User: How can a helical binder grip a surface where acidic and basic side chains mingle with exposed backbone and a few hydrophobic groups? My target is an NAD(P)-binding protein.

Target sequence: MNLLKCDSWAVILNNSDKESKAYKILDELKRNMYKVVAIDEEKKPIEGIDVYECLKDVPHNIDVVAIIDKQSKMDVILEEVELLDIQNMWFEKGSFSEMMIKKTKDLKLNIEYNLSLYDELTR

Starting 85-residue minibinder: SRPPTPTEELLSATRREYRAAANRLNRIQVQEEEFAARGPGNLSAAERRASVEGAVEARRLERLLEALEAEIDALEAQVRREAAQ

The predicted pose of the binder on its target:
């Protein structure tokens, strides 16, 4: 499966600094005509991007959940992914451990963790 | 924040179709892995029928996904051409 052919994306943040890679990926997803939202517990506003506190608050289906930076509450995110029947995740380099990759595979998620999402959106 | 063009709308709709087909294929593949782990002799008659039907549907979905990928590639190129005008 090619996740870049899916339309609806959610990017999980651990910060909303406009200089972060996660912010750049949000911009590149929007520029490439994807339907993209940001997930941020503090709901810090991001120009041109809808922001929600958690995946459950998003009022539409999500095809792919992107993890750009390591998440301290990854277990909570995976519980929401399972609850919402989201099947696809993209892990940017540096966002995951070997144990997390094994866990997501054991949950039968379709995951991408070898390719850089930023590089693919900007090639 | 202009409204999307008809081509951009079709691109989004075609991507949604791709995801629906890809998710169906993934569910079939997960089921086949579970059946394989149990062993074919440990499947009910209904489960054996589901496995045969799943293999047929998986091949159909693989062909559909290839066609949708090509269509999405063409729509992406068209969106870029229209944006350059």
């Amino acid at each position: 499966m090619n996740l870049l052919k899916c339309d609806s994306w959610a990017v999980i943040l651990n910060n909303s600094d406009k200089e972060s890679k996660a912010y750049k990926i949000l911009d590149e997803l929007k520029r490439n005509m994807y339907k993209v939202v940001a997930i941020d517990e503090e709901k810090k506003p991001i120009e041109g991007i809808d922001v929600y506190e958690c995946l459950k608050d998003v009022p539409h289906n999500i095809d792919v959940v992107a993890i750009i930076d390591k998440q301290s509450k990854m277990d909570v995110i995976l519980e929401e992914v399972e609850l919402l029947d989201i099947q696809n995740m993209w892990f940017e380099k540096g966002s995951f451990s070997e144990m997390m990759i094994k866990k997501t595979k054991d949950l039968k998620l379709n995951i991408e963790y070898n390719l850089s999402l930023y590089d693919e959106l900007t090639r | 924040s202009r409204p999307p063009t008809p081509t951009e709308e079709l691109l989004s709709a075609t991507r949604r179709e791709y995801r629906a087909a890809a998710n169906r294929l993934n569910r079939i593949q997960v089921q086949e892995e579970e059946f394989a782990a149990r062993g074919p002799g440990n499947l009910s008659a209904a489960e054996r029928r589901a496995s045969v039907e799943g293999a047929v549907e998986a091949r159909r979905l693989e062909r559909l996904l290839e066609a949708l990928e090509a269509e999405i590639d063409a729509l992406e190129a068209q969106v870029r051409r229209e944006a350059a005008q």

Advisor: It has to repay the cost of displacing water from those polar groups. All structures and mutation effects here are computed by a prediction model, not measured. Each round mutates the baseline, the best binder so far.

User: What do Arg15 to Leu, Ala22 to Tyr, Asn23 to Ser and Asp73 to Trp do?

Advisor: Together they are predicted to be damaging, and no reliable pose emerges. In the baseline, Arg15 on helix 1 hydrogen-bonds to the backbone of target Asn32 and Met33, while Asp73 on helix 2 pairs with target Lys5. Neither replacement offers that chemistry.

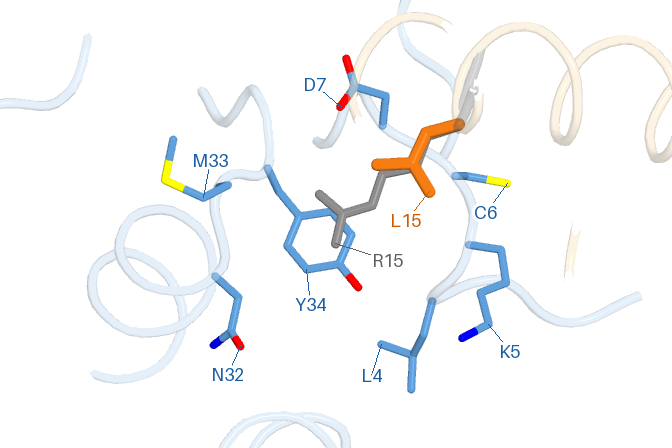
Arg15 to Leu overlaid on the baseline pose near target Asn32 and Met33, with the old side chain gray, the new orange and the target blue. These views use one predicted model apiece and draw its polar contacts as dashes; some don't hold up in repeat predictions, and the text doesn't count them.

User: And Glu76 to Gln?

Advisor: The predicted effect is positive, so it joins the baseline. This helix 2 position trades a salt bridge with target Lys5 for a hydrogen bond to target Asn32, which binder Arg80 now also reaches. The charge may be dispensable because binder Asp73 already pairs with that lysine.

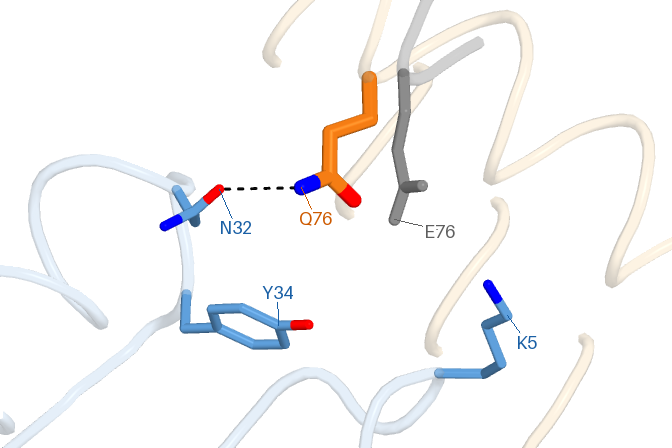
Glu76 to Gln with target Lys5 and Asn32.

User: What about Glu8 to Tyr, Arg15 to Leu, Glu69 to Trp and Arg80 to Tyr?

Advisor: This set is predicted to be very damaging, leaving the binder's placement uncertain. It replaces charged residues that touch target Met33, Lys5 and Asn32 with more hydrophobic ones, though no single mutation can be blamed.

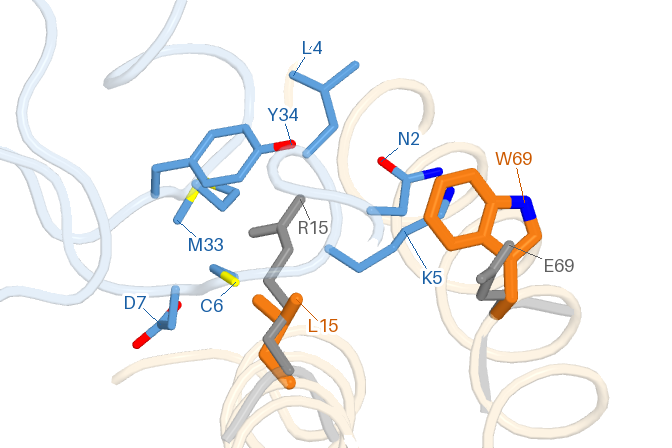
Arg15 to Leu and Glu69 to Trp overlaid on the baseline pose near target Lys5 and Tyr34.

User: How does Ala22 to Phe fare?

Advisor: Its predicted effect is negative. The alanine on helix 1 rests against target Met1. A ring may be hard to fit in this setting, but there is no trustworthy pose to confirm that.

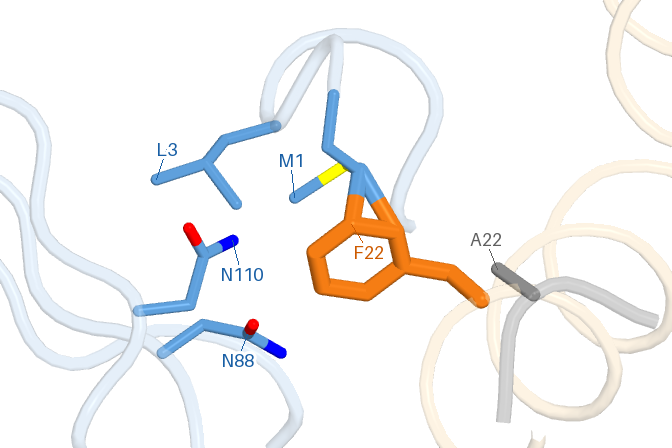
Ala22 to Phe with target Met1 and Leu3.

User: Arg19 to Ser with Ala83 to Arg?

Advisor: The pair is predicted to be highly advantageous and is carried forward. Binder Arg19 forms a salt bridge with target Asp63, whereas serine hydrogen-bonds to both that aspartate and the backbone of target Asp7. On helix 2, Arg83 adds a bond to the backbone of target Arg31, despite their like charges. The smaller serine may let helix 1 settle closer, but either mutation could be responsible.

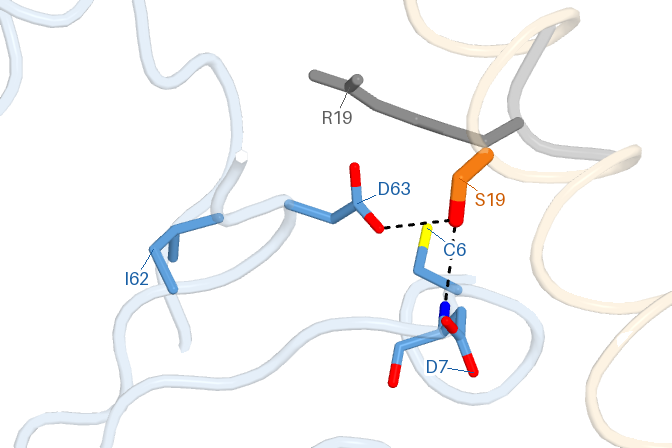
Arg19 to Ser with target Asp7 and Asp63.

User: What about Ser1 to Asn and Gln29 to Glu?

Advisor: They are predicted to be tolerated, without gain, so the baseline stays. Neither original residue holds the target steadily, and afterward Asn1 merely grazes target Lys30.

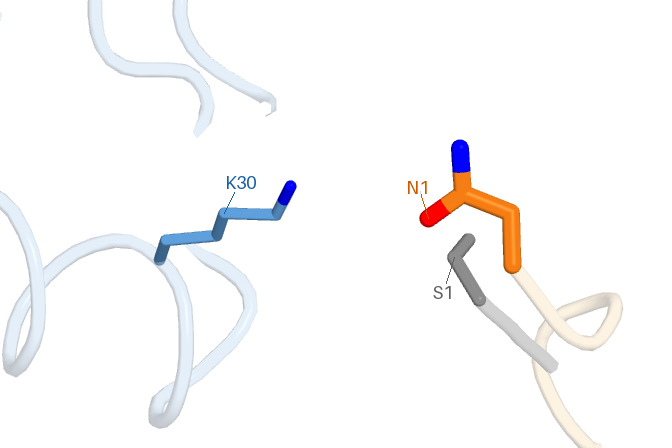
Ser1 to Asn with target Lys30.

User: And Ile72 to Glu?

Advisor: The predicted effect is neutral, and isoleucine stays. Both side chains lie against target Lys5, and glutamate adds a salt bridge. The cost of dehydrating its charge may cancel the benefit.

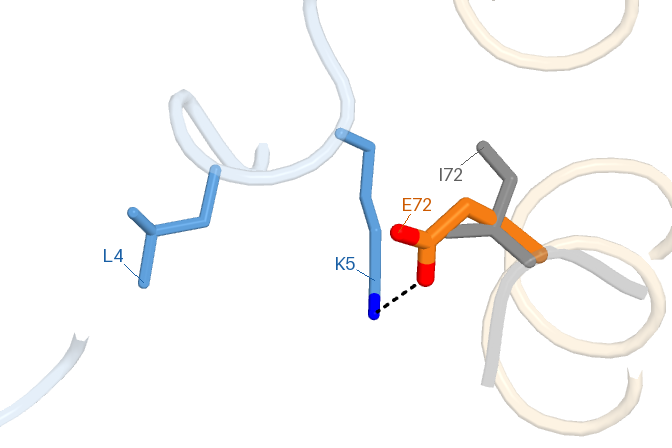
Ile72 to Glu with target Leu4 and Lys5.

User: What does Arg15 to His do?

Advisor: It is predicted to be damaging. Arginine lies along target Lys5, Cys6 and Asp7 and hydrogen-bonds to target Tyr34 and the Asn32 backbone. Histidine bonds to the target's Lys5 backbone instead, probably because it is too short to reach the old partners.

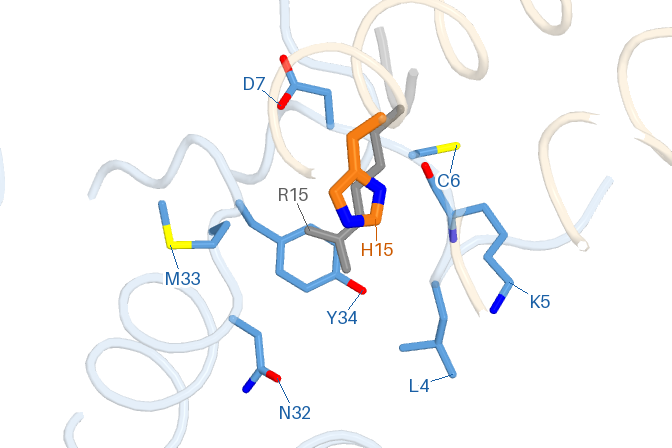
Arg15 to His with target Lys5, Asn32 and Tyr34.

User: Leu11 to Glu with Arg15 to Val?

Advisor: The predicted effect is strongly negative, with no dependable pose. Glutamate puts a charge where leucine touches the hydrophobic target Met33, and valine's side chain cannot make arginine's hydrogen bonds. Both could contribute.

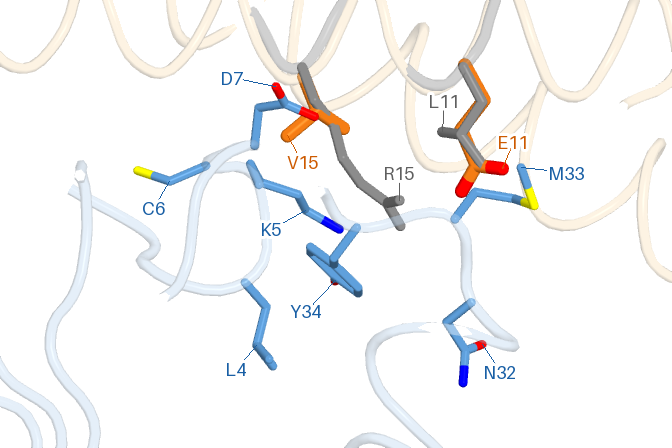
Arg15 to Val and Leu11 to Glu overlaid on the baseline pose near target Met33 and Tyr34.

User: How about a round with Ser12 to His, Ser19 to Val, Arg27 to Ser and Arg83 to Gly?

Advisor: That combination is predicted to be damaging. His12 gains a hydrogen bond to target Asp7, but Val19 sits against target Cys6 and Asp63 without serine's bonds. Ser27 gives up the salt bridge to target Asp85, and Gly83 releases target Arg31. The polar losses seem to outweigh the gains.

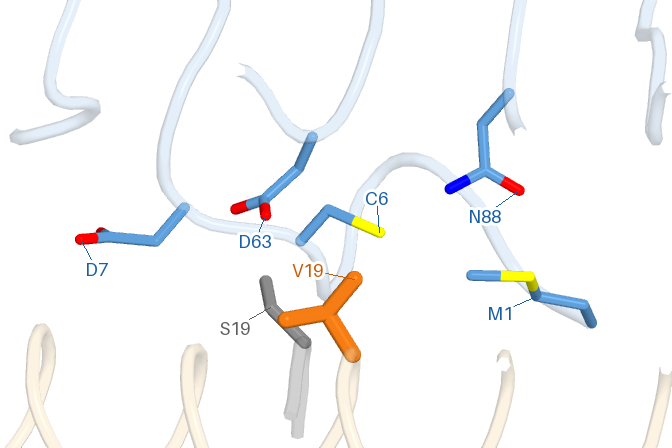
Ser19 to Val with target Cys6, Asp7 and Asp63.

User: And Tyr18 to Lys, Ser19 to Asn, Asn26 to Asp and Asp73 to Asn?

Advisor: Here the predicted effect is sharply negative, and the binder cannot be placed reliably. Tyr18 and Asp73 both contact target Lys5 in the baseline, so adding a positive charge while removing a negative one plausibly repels it. Asn26's bonds to target Gln87 and Asn110 are also at risk.

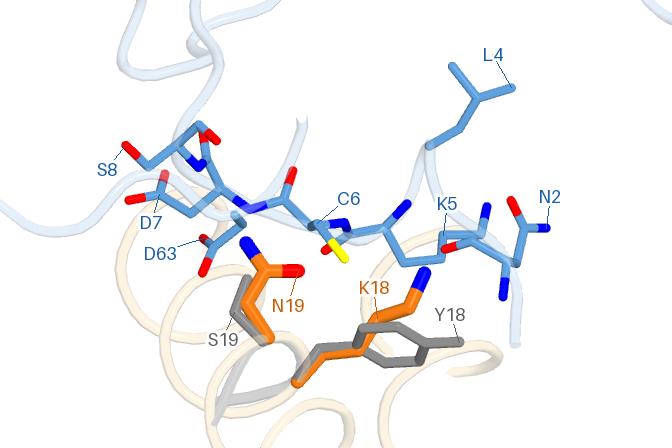
Ser19 to Asn and Tyr18 to Lys overlaid on the baseline pose near target Lys5 and Asp63.

User: What about Pro4 to Met, Ser12 to Arg, Ala22 to Phe and Glu69 to Asp?

Advisor: These are predicted to be advantageous, and all enter the baseline. Met4, in a loop, settles against target Met33, while Arg12 and Asp69 form salt bridges with target Asp7 and Lys5, respectively. Position 22 leaves target Met1 to nestle among target Leu3, Cys6, Asn88 and Asn110. Since Phe22 alone is unfavorable in an earlier baseline, it may need its new surroundings, or the other mutations may supply the gain.

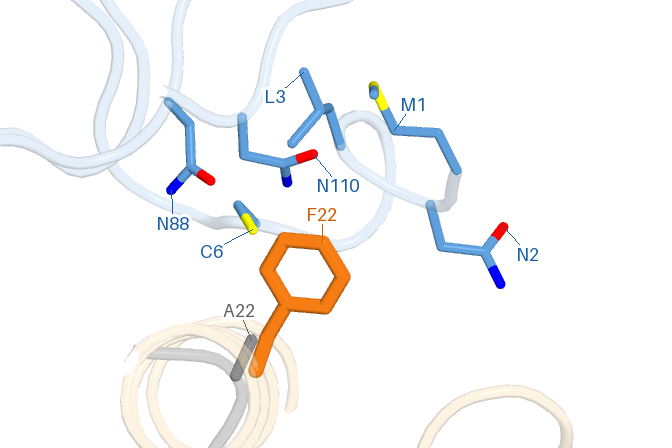
Ala22 to Phe with target Leu3, Cys6, Asn88 and Asn110.

User: Asn26 to Arg, Gln31 to Arg, Asn42 to Gly and Ile72 to Leu?

Advisor: The group is predicted to be tolerated but is not kept. Position 26 swaps a hydrogen bond to target Asn88 for one to the target's Lys108 backbone, apparently an even trade. Leu72 still touches target Lys5, and the other two make no lasting contact.

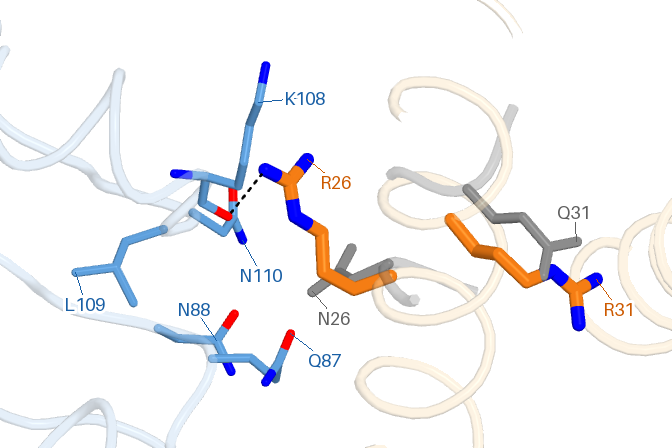
Asn26 to Arg and Gln31 to Arg with target Asn88 and Lys108.

User: How does Ser19 to Asp fare?

Advisor: It is predicted to be severely damaging. Aspartate keeps the bond to the target backbone, but places a negative charge beside target Asp7 and Asp63, where serine offers a neutral hydroxyl. Repulsion is the likely cause.

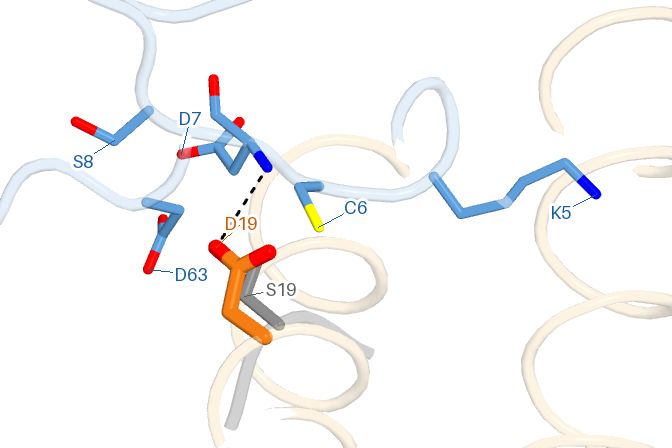
Ser19 to Asp with target Asp7 and Asp63.

User: And Glu17 to Met with Ala84 to Glu?

Advisor: The predicted effect is negligible, so the baseline stands. Neither helical position engages the target steadily, before or after.

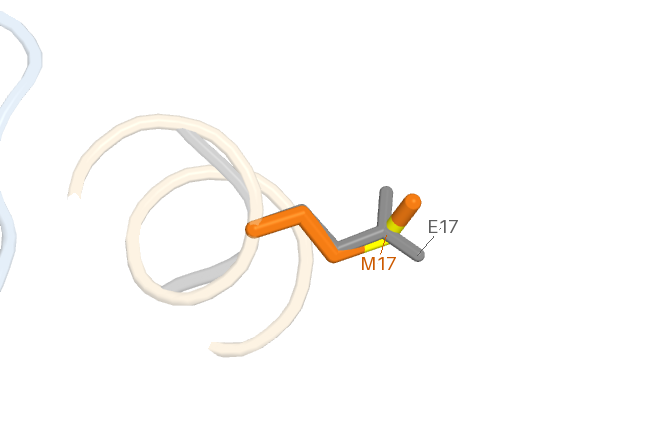
Glu17 to Met, with no target residue near enough to draw.

User: What do Glu8 to Leu, Arg15 to Phe, Tyr18 to Glu and Asp73 to Asn do?

Advisor: Their predicted effect is strongly negative, and no credible pose remains. Binder Arg15, Tyr18 and Asp73 all meet target Lys5, so replacing them together probably dismantles that patch.

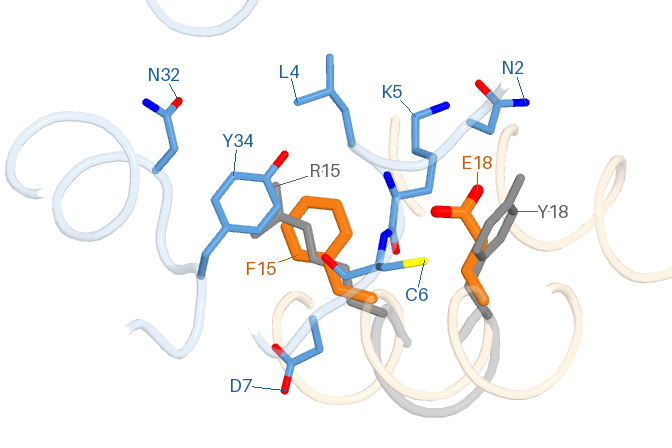
Arg15 to Phe and Tyr18 to Glu overlaid on the baseline pose near target Lys5 and Cys6.

User: Leu11 to Lys, Arg12 to Met, Arg15 to Glu and Arg83 to Glu?

Advisor: This round is predicted to be very damaging, with the pose unresolved. Judging from the baseline, Met12 forfeits the salt bridge to target Asp7, Glu15 brings a like charge near that aspartate, and Lys11 puts a charge against target Met33.

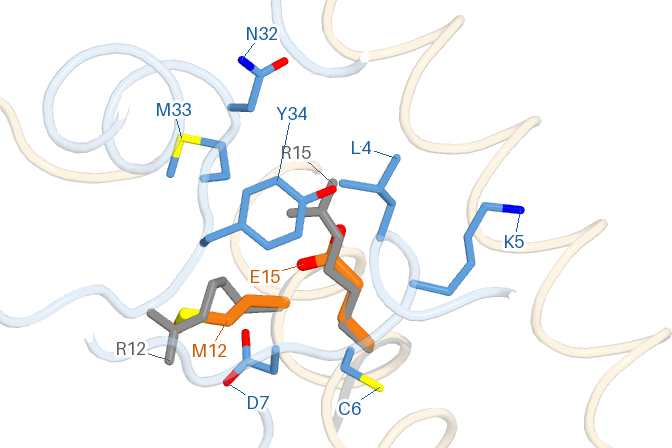
Arg15 to Glu and Arg12 to Met overlaid on the baseline pose near target Asp7 and Met33.

User: What about Phe22 to Leu?

Advisor: Leucine is predicted to be tolerated, though phenylalanine stays. It leaves the ring's site for target Met1, while binder Tyr18 regains a bond to the backbone of target Asn2. The ring therefore seems optional.

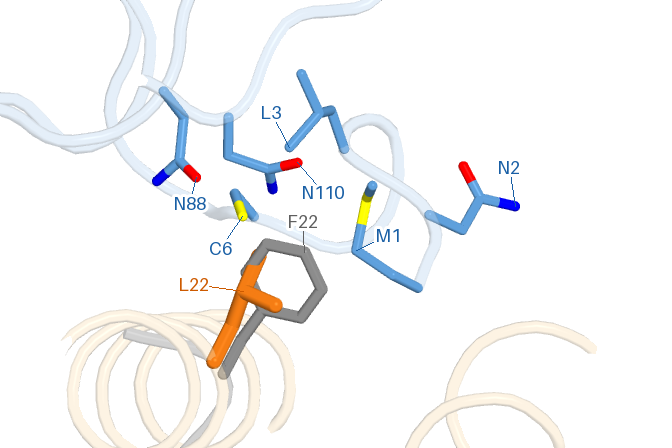
Phe22 to Leu with target Met1, Leu3 and Cys6.

User: And Arg12 to Gly, Arg15 to Ala, Phe22 to Ile and Ile72 to Gly?

Advisor: The predicted effect is large and negative. Gly12 loses the salt bridge to target Asp7, Ala15 touches only that aspartate, Ile22 shifts to target Met1, and Gly72 lets go of target Lys5. The glycines may also weaken both helices.

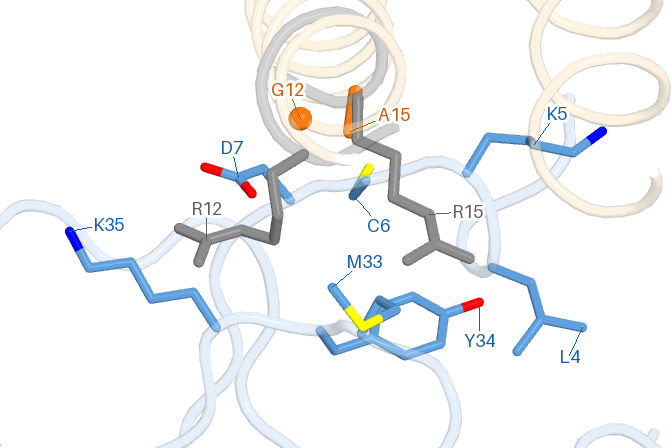
Arg15 to Ala and Arg12 to Gly with target Asp7, Tyr34 and Lys35.

User: Which design comes out best?

Advisor: The one carrying Pro4 to Met, Ser12 to Arg, Arg19 to Ser, Ala22 to Phe, Glu69 to Asp, Glu76 to Gln and Ala83 to Arg. Its interface is confidently modelled and predicted to be far better than the starting one.

Final sequence: SRPMTPTEELLRATRREYSAAFNRLNRIQVQEEEFAARGPGNLSAAERRASVEGAVEARRLERLLEALDAEIDALQAQVRRERAQ

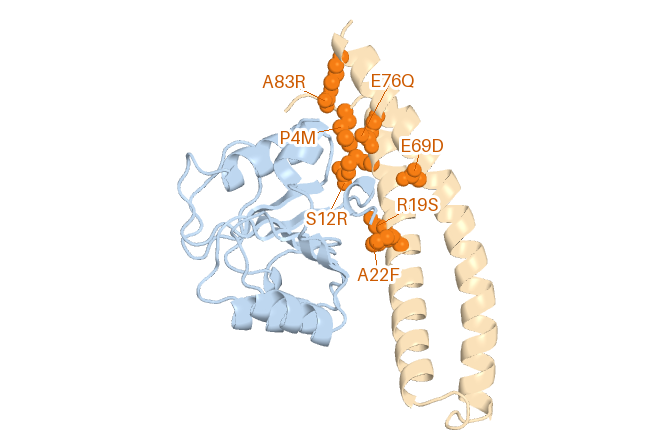
The final complex, with the target pale blue, the binder pale orange and the changed side chains as orange spheres.

User: So what does this target want from a binder?

Advisor: The predictions most clearly favor two features on binder helix 1: a long hydrogen-bond donor, Arg15, reaching target Asn32 and Tyr34, and a small neutral donor, Ser19, between target Asp7 and Asp63.

Less certainly, since the evidence comes from combined mutations, they favor hydrophobic binder residues 4 and 11 on target Met33, Arg12 and Arg27 facing target Asp7 and Asp85, Arg83 on the target's Arg31 backbone, and Tyr18 with acids at 69 and 73 around target Lys5. Single mutations show that binder position 76 prefers glutamine to glutamate, and that position 22 accepts phenylalanine or leucine in the final setting.

They argue against shortening binder Arg15, placing an acid at position 19, or stripping several partners from target Lys5 at once.